# Mutating a minibinder against an ANTAR domain protein

The target is an ANTAR domain-containing protein from Ancylobacter.

Target sequence: MREHDEIVDAMAISLAQSTCDLADEREVALLLLSAGYDEREIADHRRQAVRLAAASRRTDSICAGLSGGAYG

Starting minibinder: SPPTVSDVVADTLSRVERLKREGKATRRGVRRLKRTFISRVQKVAAGAARRAALRLFDQGASDEEIRAGVRAGFRAVMAPALRQWDKFLEILAN

All structures and binding effects here are computed by a model, not measured.

Trial 1. F74L is expected to hurt badly. In the starting design, Phe74 on the binder's third helix rests against the target's Cys63, Leu66 and Ser67. With leucine there, the model finds no convincing way to dock the binder. Leucine is still hydrophobic, so the patch probably needs the reach and broad face of the ring.

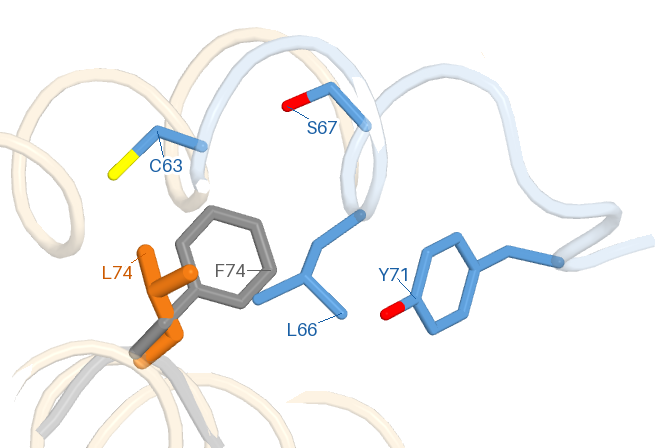
F74L overlaid on the earlier pose, with the old side chain in gray, the new one in orange, and target residues Cys63, Leu66, Ser67 and Tyr71 in blue. These views use one predicted model apiece and draw its polar contacts as dashes; the description keeps to bonds found in a majority of the models.

Trial 2. With F57R, the design is far less likely to bind, by the model. Phe57, on the binder's second helix, lies against the target's Gln48, Arg51 and Leu52, and the mutant has no reliable predicted placement. Arginine removes a nonpolar ring and would bring a positive charge near Arg51, either of which could be costly.

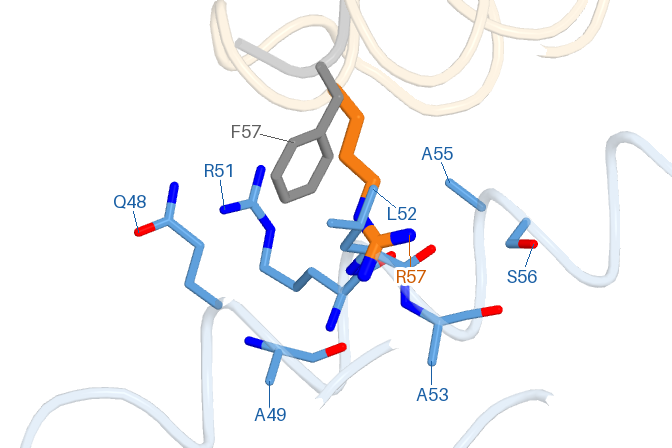
F57R overlaid on the earlier pose, with target residues including Gln48, Arg51 and Leu52.

Trial 3. Q42S is expected to hurt a great deal, so the starting design remains the current lead. The binder's Gln42, on helix 2, touches the target's Ser67 and hydrogen bonds to its backbone. Serine may be too short to span that gap, though the mutant complex is too uncertain to confirm it.

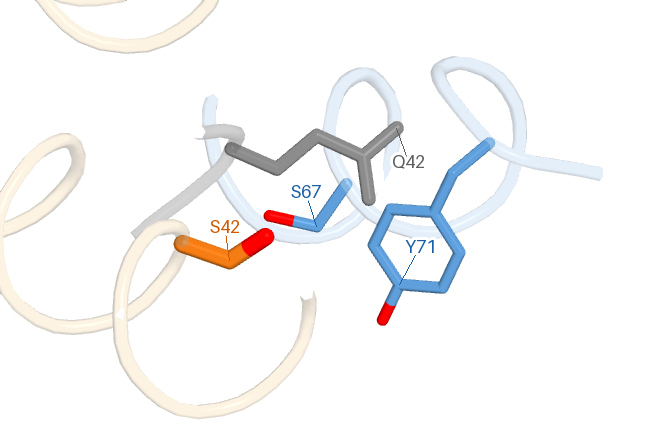
Q42S with the target's Ser67 and Tyr71.

Trial 4. F74T makes binding much less likely, by the model. As with leucine, replacing the ring that covers the target's Cys63, Leu66 and Ser67 leaves no trustworthy complex. Threonine is smaller still and partly polar, which supports the idea that this site needs a large hydrophobic side chain.

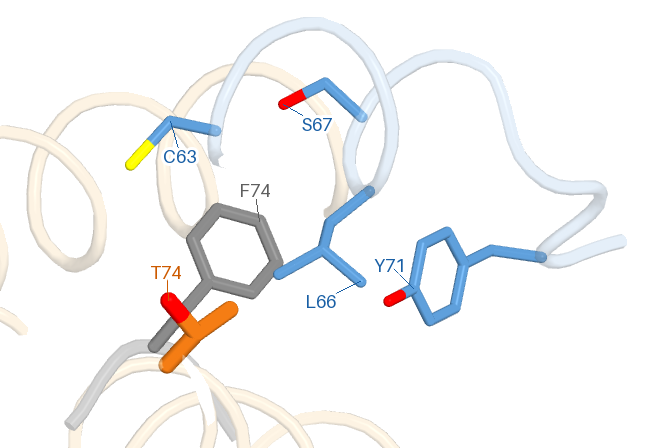
F74T overlaid on the earlier pose, beside the target's Cys63, Leu66, Ser67 and Tyr71.

Trial 5. D58R is expected to help, and the variant becomes the current lead. Asp58 on binder helix 2 only grazes the target's Arg2, whereas arginine lies against the target's Asp5 and forms salt bridges with Asp5 and Asp9. The likely benefit is that a long, positive side chain replaces a negative one beside an acidic patch.

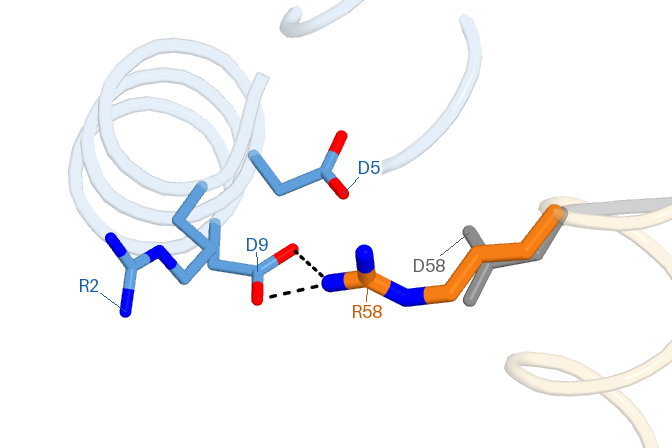
D58R with the target's Arg2, Asp5 and Asp9.

Trial 6. By the model, F57Y is less likely to bind than the current lead. Tyrosine keeps the contact with the target's Leu52 but loses Gln48 and Arg51. Elsewhere, binder Ala53 leaves target Thr59, while binder Arg71 and Phe74 pick up target Leu66 and Tyr71, respectively. The added hydroxyl may keep the ring from seating as before, shifting the interface around it.

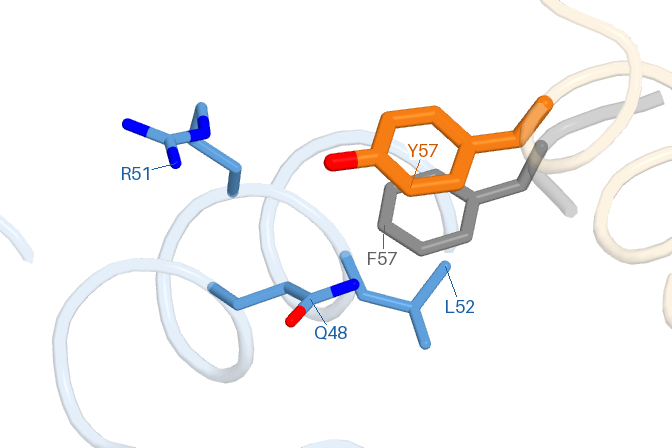
F57Y beside the target's Gln48, Arg51 and Leu52.

Trial 7. A53M makes the design more likely to bind, by the model, and joins D58R in the current lead. The small alanine on helix 2 touches the target's Thr59, while methionine extends across Leu52, Ala55 and Ser56. The binder's Arg50 also gains a hydrogen bond to Ser56, although its Leu54 loses contact with Leu52. A flexible, nonpolar chain seems to fill space that alanine leaves open.

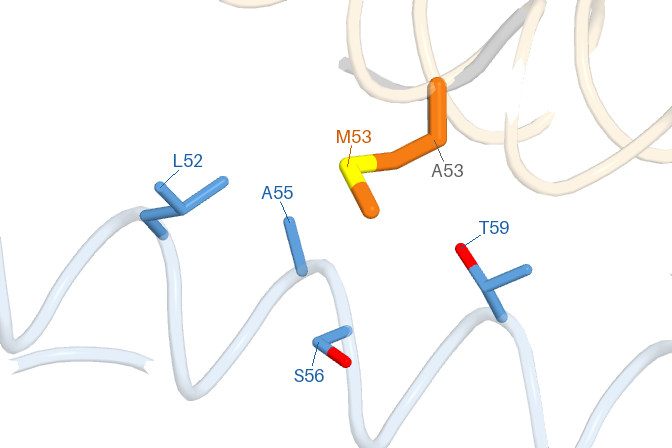
A53M with the target's Leu52, Ala55, Ser56 and Thr59.

Trial 8. R71E is expected to make little difference and is not kept. Arg71 on binder helix 3 leans on the target's Ile62, and glutamate only brushes Ile62 and Leu66. Since reversing the charge changes so little, this position probably contributes little.

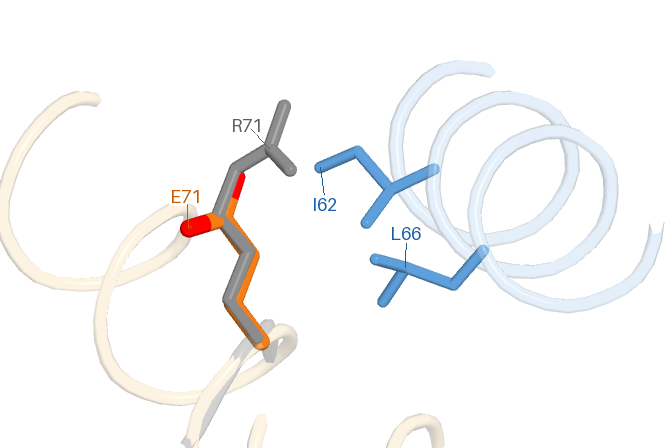
R71E near the target's Ile62 and Leu66.

Trial 9. R58K leaves the design about as likely to bind, by the model, so arginine stays. In the current lead, the binder's Arg58 forms a salt bridge with the target's Asp9, and lysine makes the same pairing. The positive charge appears to matter more than the group that carries it.

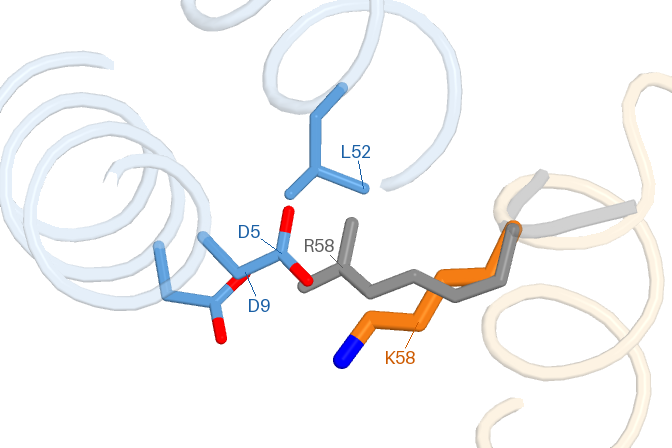
R58K with the target's Asp5, Asp9 and Leu52.

Trial 10. The model expects R67D to help, and the mutation is carried forward. Arg67 on binder helix 3 touches the target's Ile62, and in the starting design it sits close to the target's Arg58, another positive charge. Aspartate keeps the Ile62 contact, settles against that arginine and forms a salt bridge with it. The binder's Asp63 now presses against the same arginine. Turning repulsion into attraction is the likely explanation.

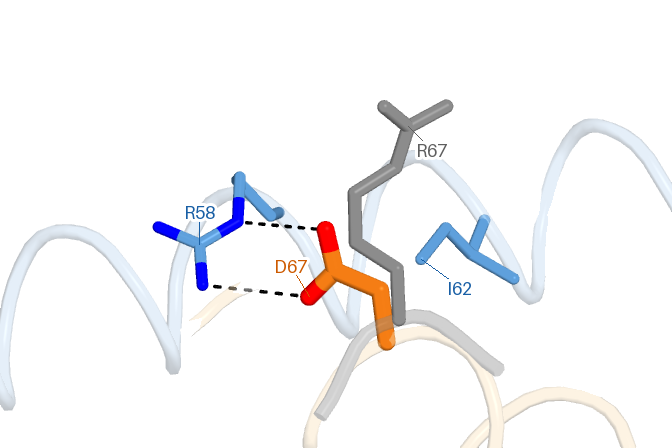
R67D beside the target's Arg58 and Ile62.

Trial 11. R71K is expected neither to help nor to hurt, and the current lead stands. Lysine keeps arginine's contact with the target's Ile62 and adds Leu66. The extra contact brings no predicted gain, which again suggests a tolerant position.

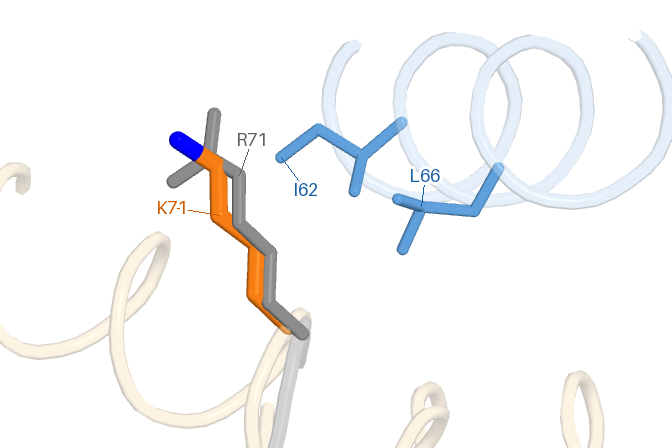
R71K with the target's Ile62 and Leu66.

Trial 12. With V70R, binding becomes far less likely, by the model. Val70 on binder helix 3 nestles against the target's Thr59 and Ile62, and the arginine variant cannot be placed with any confidence. A site that suits a compact, nonpolar residue probably has no room for a long, charged one.

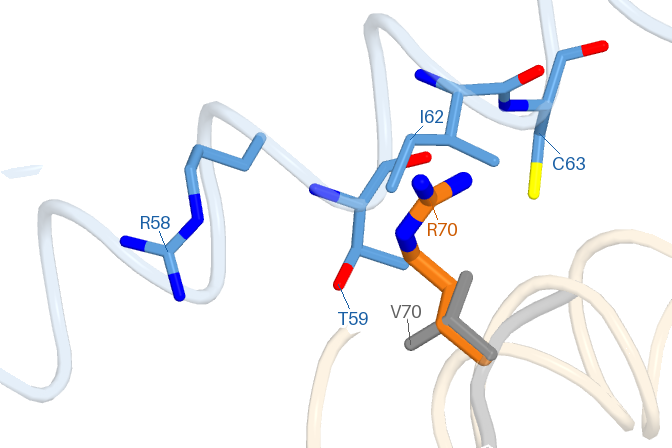
V70R overlaid on the earlier pose, with the target's Arg58, Thr59, Ile62 and Cys63.

Trial 13. Q42R has no clear predicted effect and is set aside. Arginine still touches the target's Ser67 and also reaches Gly72, while the hydrogen bond moves from the backbone of Ser67 to that of Tyr71. Binder Phe74 and Arg75 gain contact with Tyr71 as binder Ile38 loses it, and binder Ala46 parts from target Cys63. These gains and losses appear to cancel.

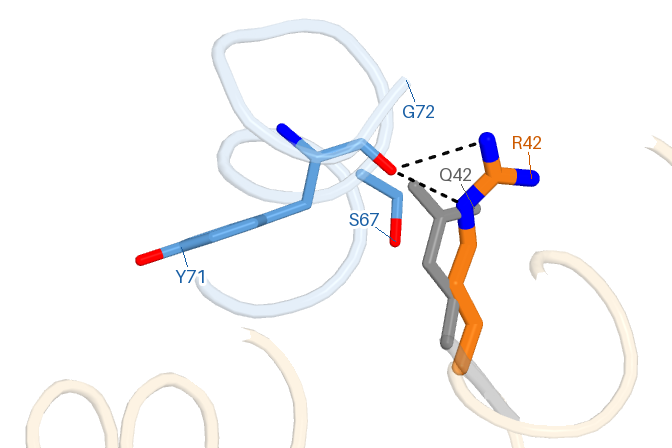
Q42R with the target's Ser67, Tyr71 and Gly72.

Trial 14. Q42F is about as likely to bind as the current lead, by the model, so glutamine remains. Phenylalanine lies against the target's Ser67 but cannot make glutamine's hydrogen bond. Taken with the serine and arginine variants, this suggests that binder position 42 needs enough bulk to reach Ser67 and that the hydrogen bond is optional.

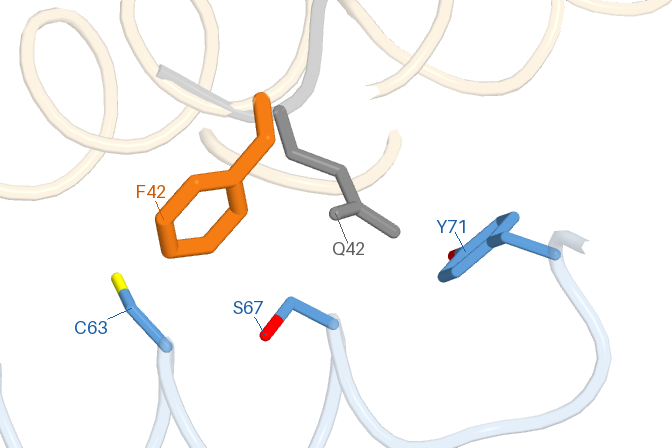
Q42F beside the target's Cys63, Ser67 and Tyr71.

Trial 15. Little change is expected from K34L, which is not adopted. Lys34 on binder helix 2 touches the target's Tyr71 and Gly72 and hydrogen bonds to the Tyr71 backbone, whereas leucine makes no lasting contact. The contacts alone do not explain why this costs so little, though the target's tail may be too mobile to serve as a firm anchor.

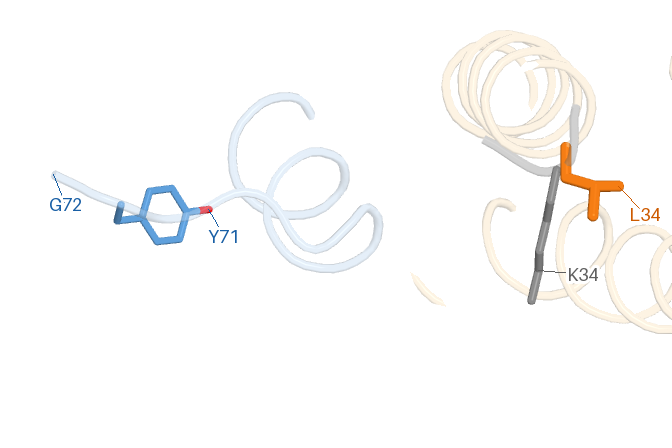
K34L near the target's Tyr71 and Gly72.

Trial 16. I38K comes out roughly neutral in the model, and isoleucine is retained. Ile38 on binder helix 2 rests on the target's Tyr71, while lysine instead hydrogen bonds to the backbone of Gly72. Other binder residues may compensate: Gln42 gains a hydrogen bond to the Tyr71 backbone, and Phe74 and Arg75 come into contact with that tyrosine.

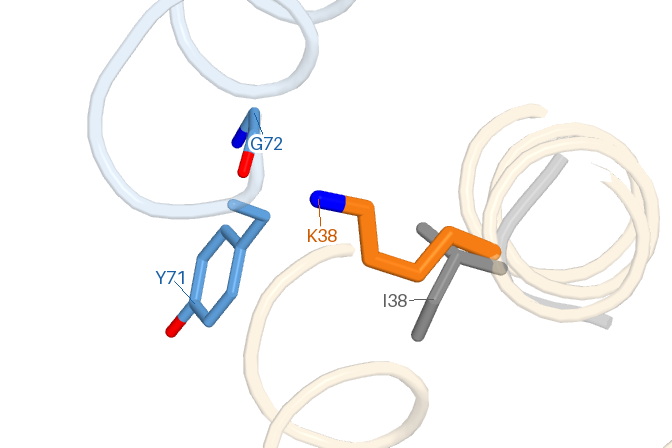
I38K with the target's Tyr71 and Gly72.

The best design overall is the one from trial 10, carrying A53M+D58R+R67D. By the model, it is far more likely to bind than the starting design, and its interface is predicted with confidence.

Final sequence: SPPTVSDVVADTLSRVERLKREGKATRRGVRRLKRTFISRVQKVAAGAARRAMLRLFRQGASDEEIDAGVRAGFRAVMAPALRQWDKFLEILAN

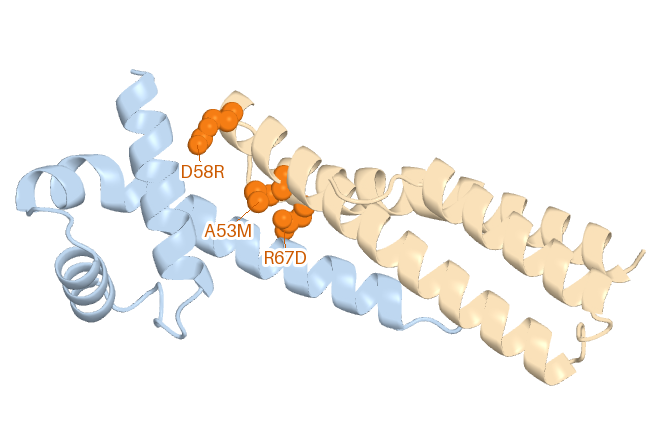
The final complex, with the target in pale blue, the binder in pale orange and the side chains of A53M+D58R+R67D as orange spheres.

For this target, the predictions favor a nonpolar core laid along the helical surface from Gln48 to Ser67. On the binder, that means phenylalanine at positions 57 and 74, a compact valine at 70 and a longer hydrophobic side chain, such as methionine, at 53. Position 42 appears to need size more than any particular chemistry, since glutamine, arginine and phenylalanine all serve.

Around that core, the predictions favor complementary charges: arginine or lysine at binder position 58, facing the target's Asp9, and aspartate at binder position 67, joining Asp63 against the target's Arg58. Binder positions 34, 38 and 71 tolerate the mutations tried, without a predicted gain. The changes to avoid are shrinking the binder's Phe74 or Gln42, putting arginine at 57 or 70, and even adding a hydroxyl to Phe57.